Substitutions in a nanobody against a Chitinophagaceae immunity protein

The target is immunity protein 10 of a polymorphic toxin system from Chitinophagaceae.

Target sequence: MAYEYYLQAYLNQEPQEIQVDFIIALLTKYISSAGENFVDICFDHENGCTIFMDRNSKFIGNLTISRPCSGPDFSELIYQLMQTGNFIFFEPDGKYPIILSANIEAHLPPEMIETLGKPKTAVSKEHFFELLANAR

Starting nanobody, numbered sequentially: QVQLVESGGGLVQVGGSLRLSCVVSGSTFSLLVMGWYRQAPGKRREMVADINDFGRAEYAGSVKGRFTISRDNAKKTSYLQMNNVKPEDTGVYYCRLIAYRTYWGQGTQVTVSS

Predicted structure:
């Protein structure tokens, strides 16, 4: 499997229910193709990736980004997606996970924190971009 | 602790079939990616097949069309169905799991003989 980014949202240690329409609205202008459980997004001629998500549910709490692309539009899209809920961002064997507010840590399953390590909190969009660039 | 236990390895004749299994035990995590790698003597460990939690499978070109990966999430198990095996499929097959971190099994030997 190619390299993946994971976005998972939790509320009081349980998967958070986020309206799928909020997620789709952020993706719509980038979608180049779609299937039942994925969308392909494209930012320019050579910069795109696949996002796995349950498109048929009214609510979702996780996204898997396969073969992540790069660049400021992609990084900003991740930031915007994470703002729709209590998301944690992580990479397999990454240096640290990332959250957008310190309050999110209390919502995460304790097992997740024990395994992934303590998340770093981004204090601004620019700080999030720095954390994302150095997370590997 | 998370442990991966492979089974199903052994001796198989050229053109034959073999099915490998990998059972995940220990803490229940999100089982994100389950997969199989292999290593022949004197060679680097190489990817054979992966399957993500949405059911998307990927294969090395050398096994595409002959091997099939599947997973049973209820049993926390992945399977590698190896059909029409060739001598070059000989090696140690390692189960791989991504559940927040990467975990490896101990490996199971597959030997293809004429």
């Amino acid at each position: 499997m190619a390299y993946e980014y994971y976005l998972q949202a939790y509320l009081n240690q349980e998967p958070q229910e986020i309206q799928v329409d909020f997620i789709i609205a952020l993706l719509t202008k980038y979608i180049s193709s779609a299937g039942e459980n994925f969308v392909d997004i494209c930012f320019d001629h050579e910069n795109g990736c696949t996002i796995f998500m349950d498109r048929n549910s009214k609510f979702i709490g996780n996204l898997t980004i396969s073969r992540p692309c790069s660049g400021p539009d992609f990084s900003e899209l991740i930031y915007q997606l994470m703002q729709t809920g209590n998301f944690i961002f992580f990479e397999p064997d990454g240096k640290y996970p990332i959250i957008l507010s310190a309050n999110i840590e209390a919502h995460l399953p304790p097992e997740m924190i024990e395994t992934l390590g303590k998340p770093k909190t981004a204090v601004s969009k620019e700080h999030f971009f720095e954390l994302l660039a150095n997370a590997r | 602790q998370v442990q991966l236990v492979e089974s199903g390895g052994g001796l198989v004749q050229v053109g034959g079939s073999l099915r490998l299994s990998c059972v995940v035990s220990g803490s229940t995590f999100s089982l994100l990616v389950m997969g199989w790698y292999r290593q022949a003597p004197g060679k680097r460990r190489e990817m054979v097949a992966d399957i993500n939690d949405f059911g998307r499978a990927e294969y090395a070109g050398s096994v595409k069309g002959r091997f099939t990966i599947s997973r049973d999430n209820a049993k926390k198990t992945s399977y590698l169905q190896m059909n029409n095996v060739k001598p070059e499929d000989t090696g140690v097959y390692y189960c791989r799991l991504i559940a927040y971190r990467t975990y490896w099994g101990q490996g199971t030997q597959v030997t293809v003989s004429s």

All structures and binding effects here are computed, and none has been measured.

The first variant is Val33Glu in CDR1, where valine only grazes target Glu4 and Tyr6. It is predicted to bind more tightly and becomes the template. Binder Asp53 gains a hydrogen bond to target Thr64, but Glu33 sits near the like-charged Glu4, so its own contacts do not explain the gain.

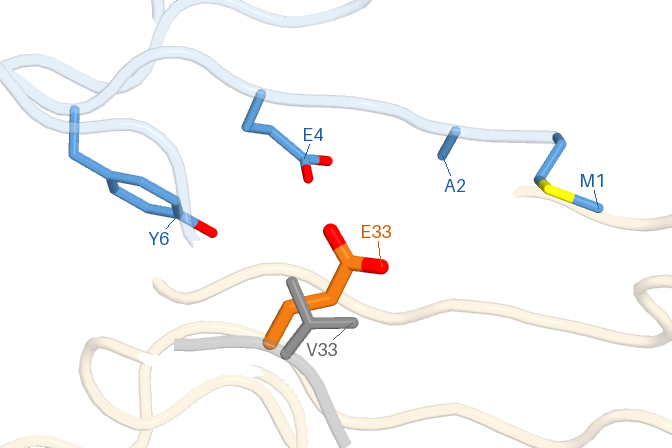
Val33Glu beside target Glu4 and Tyr6, with the old side chain gray, the new one orange and target residues blue. These views use one predicted model apiece and draw its polar contacts as dashes; the description keeps to bonds found in a majority of the models.

Leu32Phe + Phe54Leu changes a CDR1 leucine resting on target Tyr6 and Phe90, and a CDR2 phenylalanine lying against target Asn37, Phe52, Met53 and Thr64. Predicted binding is much weaker. The model finds no reliable pose, and the two effects cannot be separated.

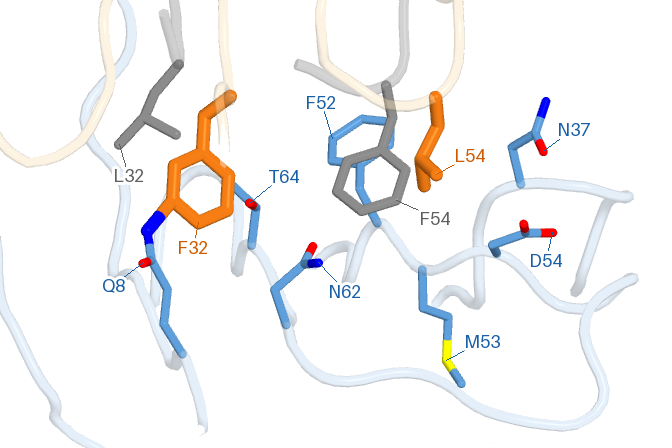
Leu32Phe + Phe54Leu, with target Asn37, Phe52, Met53 and Thr64.

Ala99Val + Tyr100Asp alters CDR3, where alanine brushes target Thr115 and tyrosine packs against target Phe90, Met112, Thr115 and Leu116. This variant is predicted to bind far more weakly. Val99 makes only glancing contact, while Asp100 forms a backbone hydrogen bond with target Asp93 but loses Phe90 and Met112. A short, charged side chain probably suits this largely hydrophobic patch poorly, though the valine may contribute.

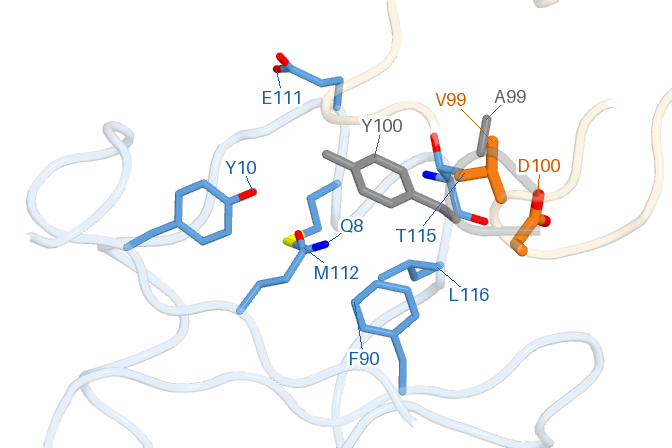
Ala99Val + Tyr100Asp near target Phe90, Met112, Thr115 and Leu116.

Arg101His replaces a CDR3 arginine lying against target Thr115 and Leu116. The prediction is weaker binding. Histidine hydrogen-bonds to target Asp93 and the Thr115 backbone but loses Leu116, and binder Ile98 leaves target Tyr6. Arginine's longer reach may matter here.

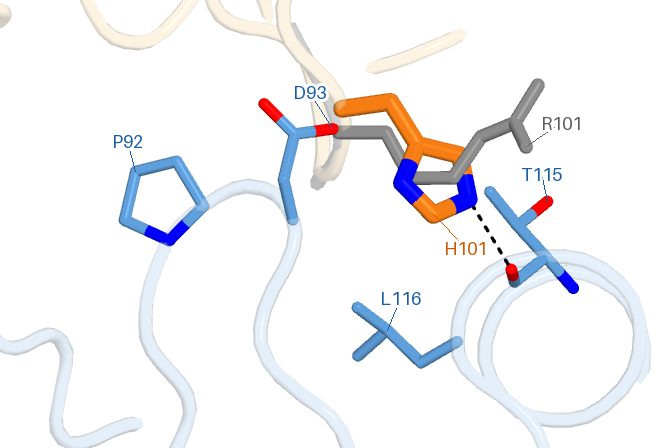
Arg101His with target Asp93, Thr115 and Leu116.

Phe54Val changes the residue whose backbone hydrogen-bonds to target Asn37 and whose ring meets target Phe52, Met53 and Thr64. The variant is predicted to bind much more weakly, and no dependable pose emerges. Valine is presumably too small to cover the same surface.

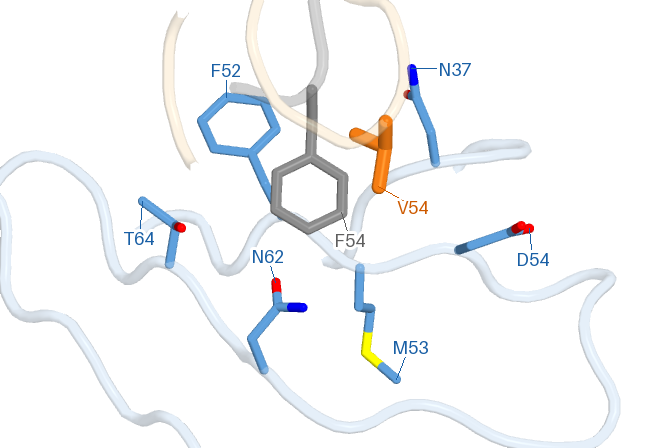
Phe54Val among target Asn37, Phe52, Met53 and Thr64.

Glu33Lys + Ala99Leu replaces the glutamate near target Glu4 and the alanine at the edge of target Thr115. Predicted binding is about the same, so the template stays. Lys33 forms a salt bridge with Glu4, while Leu99 finds no lasting contact.

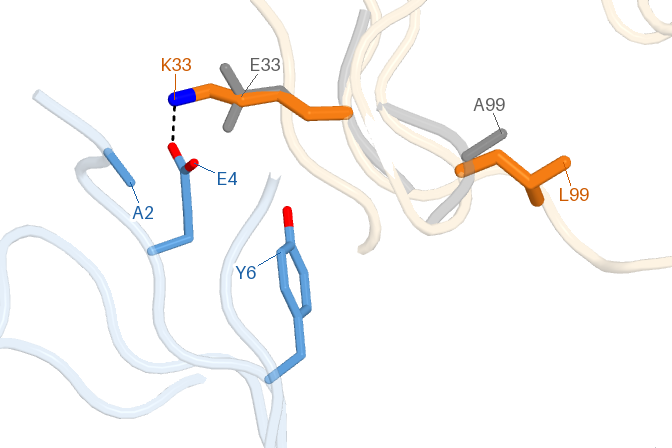
Glu33Lys + Ala99Leu, with target Ala2, Glu4 and Tyr6.

Glu33Lys alone again reverses the charge facing target Glu4. It is predicted to bind more tightly and becomes the template. Lysine packs against Glu4 and forms the salt bridge, plausibly turning repulsion into attraction. The comparison suggests that Ala99Leu offset this benefit in the preceding variant.

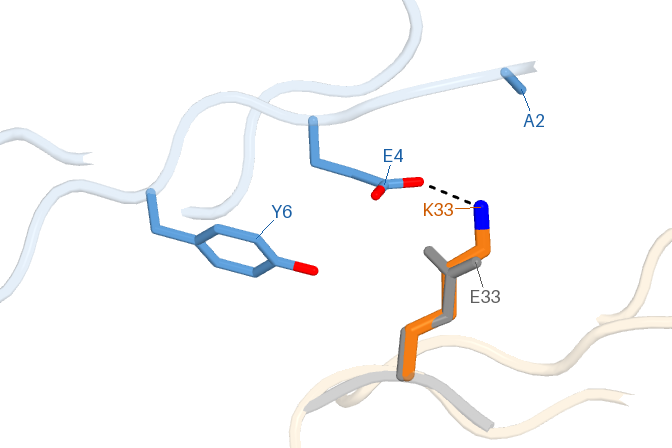
Glu33Lys beside target Glu4 and Tyr6.

Phe29Leu + Ile98Gly changes a CDR1 ring resting on target Glu111 and a CDR3 side chain touching target Tyr6 and Pro92. The pair is predicted to bind more tightly, and both substitutions enter the template. Leu29 reaches target Met112 as well as Glu111, and binder Ser27 and Thr28 gain hydrogen bonds to Glu111. Gly98 hardly meets Pro92, but binder Ala99 now packs against Tyr6, while binder Tyr100 loses Met112. Less bulk may let both loops settle, although neither substitution can be credited alone.

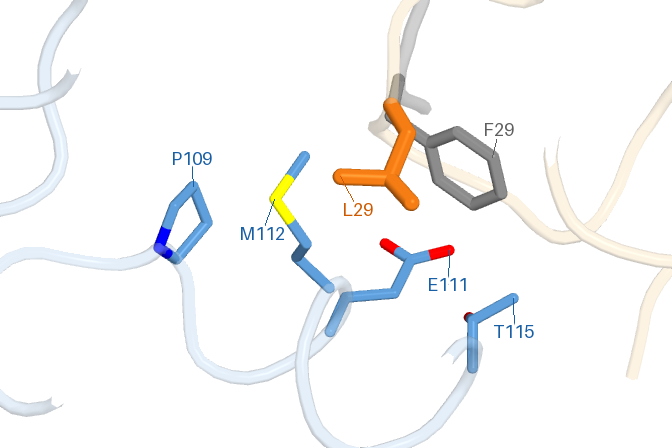
Phe29Leu near target Glu111, Met112 and Thr115.

Arg56Leu + Arg101Lys replaces two arginines. The first, in CDR2, lies against target Phe52, and the second now hydrogen-bonds to the backbone of target Gly94, Thr115 and Leu116. Predicted binding is essentially unchanged, and the template is kept. Leu56 preserves the Phe52 contact, whereas Lys101 rests on Thr115 without the hydrogen bonds. Either those bonds add little or the leucine compensates.

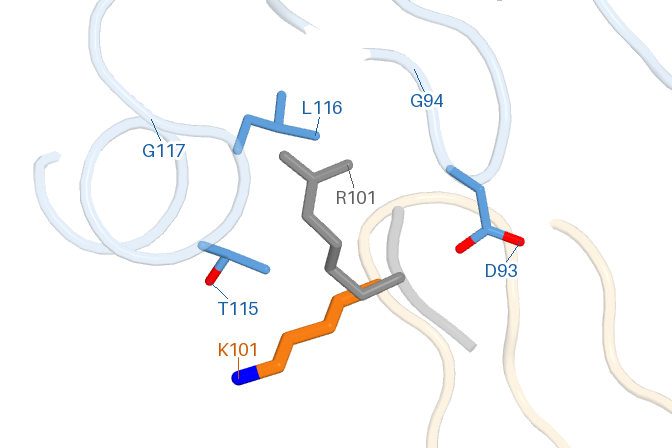
Arg101Lys with target Gly94, Thr115 and Leu116.

Phe54Leu, now by itself, replaces the ring against target Asn37, Phe52, Met53 and Thr64. The model predicts much weaker binding. Leucine keeps Asn37 and Met53 and touches target Asp54, but loses Phe52 and Thr64, and binder Asp53 loses its hydrogen bond to Thr64. Together with the valine result, this suggests that the site needs a broad aromatic face and that hydrophobicity alone is insufficient.

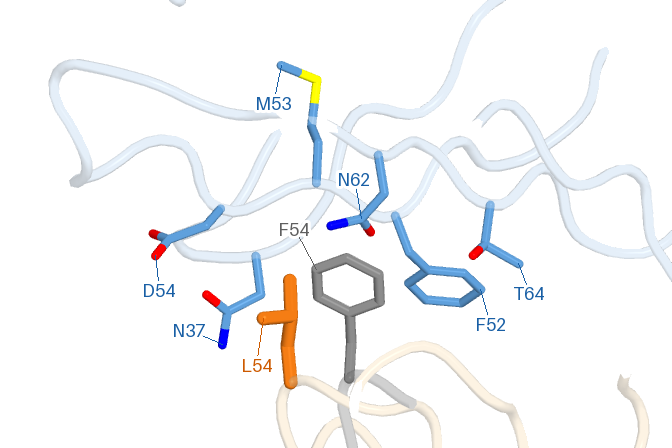
Phe54Leu among target Asn37, Phe52, Met53, Asp54 and Thr64.

Thr28Asp changes a CDR1 residue that hydrogen-bonds to target Glu111 through both backbone and side chain. The variant is predicted to bind about as tightly as the template and is not kept. The backbone bond survives, while the side-chain bond gives way to neighboring like charges. The backbone may be what matters most here.

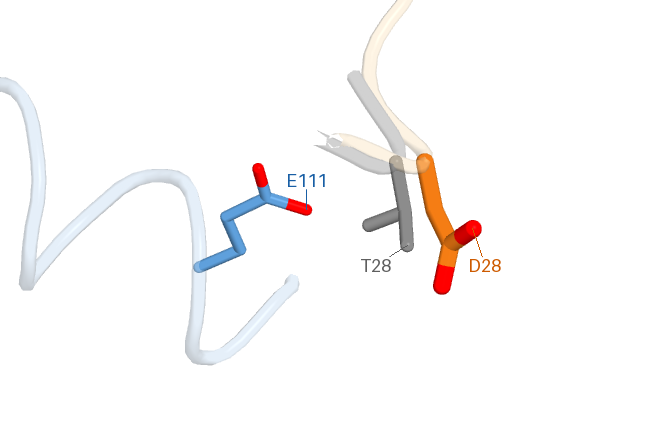
Thr28Asp beside target Glu111.

Ser27Phe + Arg101Trp replaces the serine bonded to target Glu111 and the arginine bonded to the backbone of target Gly94, Thr115 and Leu116. Binding is predicted to be far weaker. Phe27 lies against Glu111 and Thr115, and Trp101 against target Met1 and Pro92, both without the old hydrogen bonds. Binder Ala99 loses target Tyr6, and binder Tyr100 loses target Phe90. The bulky rings may disturb CDR3 packing more than new contacts at the target's N-terminus can repay.

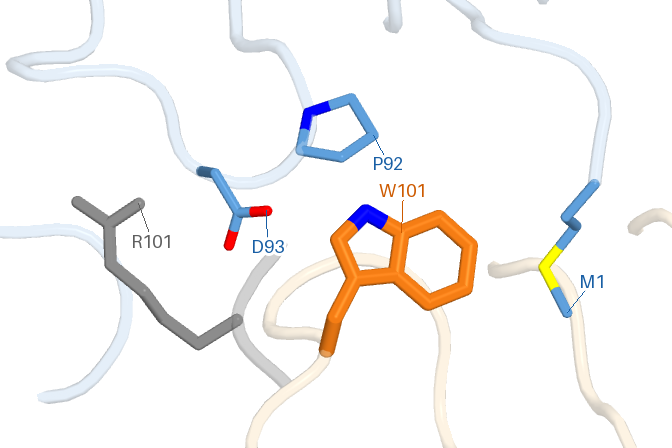
Arg101Trp near target Met1, Pro92 and Asp93, with the template superposed on the variant's pose.

Ser27Tyr + Asn52Asp changes the same serine at target Glu111 and a CDR2 asparagine that skims target Phe52. This pair is predicted to bind much more weakly. The nanobody shifts, Tyr27 has no stable partner, and Asp52 packs against Phe52. Binder Thr28 and Leu29 lose their hold on Glu111, and binder Lys33 comes near the like-charged target Arg67. Both variants with a ring at position 27 fare poorly, but neither isolates it.

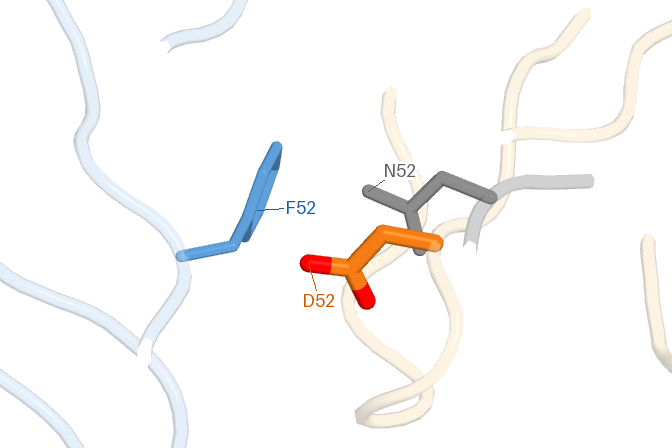
Asn52Asp beside target Phe52.

Asn52Tyr + Gly98Leu enlarges two residues that make only slight contact with target Phe52 and Pro92, respectively. Much weaker binding is predicted. Tyr52 packs against Phe52 and hydrogen-bonds to target Glu4, and Leu98 meets target Tyr6 and Pro92. However, binder Thr28, Asp53 and Phe54 lose their hydrogen bonds to target Glu111, Thr64 and Asn37. The added bulk probably pushes the loops out of position.

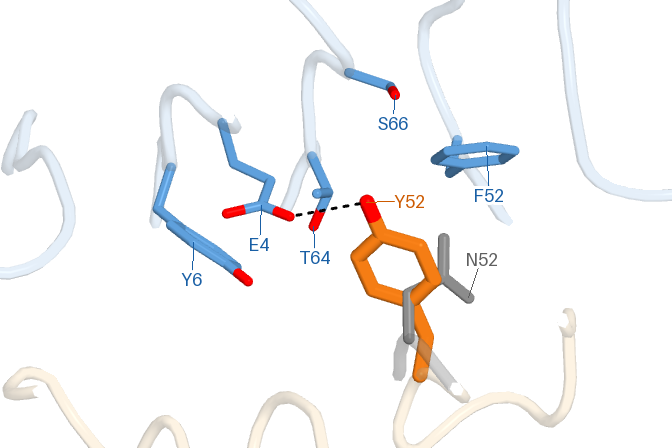
Asn52Tyr with target Glu4, Tyr6, Phe52 and Thr64.

Tyr100Phe + Thr102Ile changes the tyrosine against target Phe90, Thr115 and Leu116, and a CDR3 threonine that hydrogen-bonds to target Asp93 through backbone and side chain. The variant is predicted to bind more weakly. Phe100 keeps the packing and adds target Met112, but Ile102 retains only the backbone bond, and binder Ala99 loses target Tyr6. Placing a nonpolar group against Asp93 is a plausible cost, though the missing tyrosine hydroxyl could also matter.

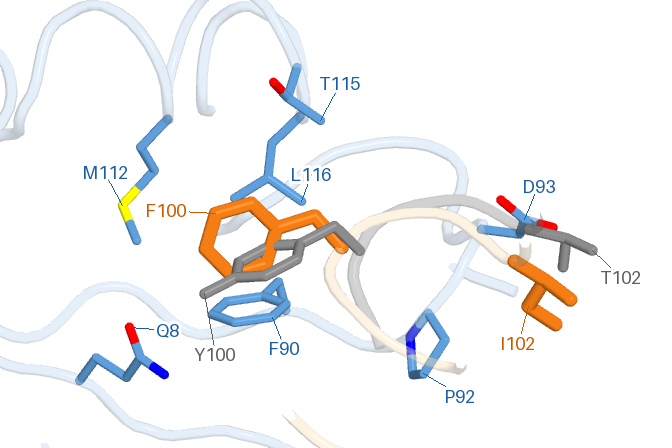
Tyr100Phe + Thr102Ile near target Phe90, Asp93, Met112, Thr115 and Leu116.

The best design carries Phe29Leu + Val33Lys + Ile98Gly. It is predicted to bind much more tightly than the starting nanobody, with a confidently modeled interface.

Final sequence: QVQLVESGGGLVQVGGSLRLSCVVSGSTLSLLKMGWYRQAPGKRREMVADINDFGRAEYAGSVKGRFTISRDNAKKTSYLQMNNVKPEDTGVYYCRLGAYRTYWGQGTQVTVSS

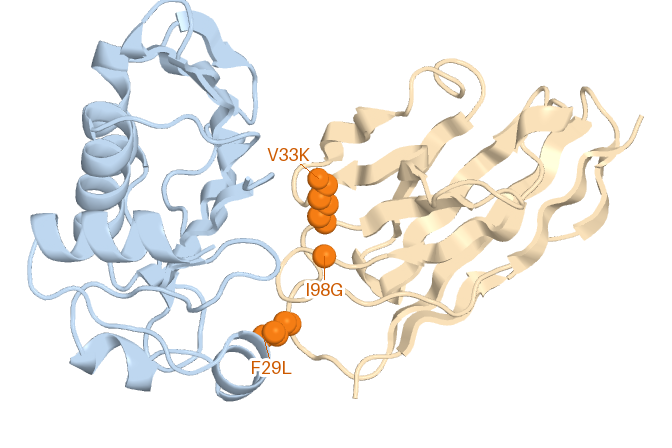
The final complex, with the target pale blue, the binder pale orange and side chains that differ from the start as orange spheres.

Against this target, the predictions favor an aromatic ring at binder position 54, covering target Asn37, Phe52, Met53 and Thr64, and lysine at 33, opposite target Glu4. Mostly on evidence from paired substitutions, they also favor an aromatic residue at 100 against target Phe90, Thr115 and Leu116, leucine at 29 beside target Met112, and small residues at 98 and 99. Small hydrogen-bonding side chains appear to suit 27 and 102, facing target Glu111 and Asp93. Arginine serves at 101, although lysine is tolerated alongside Leu56, and position 28 accepts aspartate. Binder Leu32 against target Tyr6 and Phe90, and binder Glu58 in a salt bridge with target Arg67, persist without being tested alone.

The predictions argue most clearly against smaller aliphatic residues at 54, and also against histidine at 101. Less directly, they disfavor aspartate at 100, isoleucine at 102, and added bulk at 27, 52, 98, 99 or 101, where new contacts tend to come at the expense of existing ones.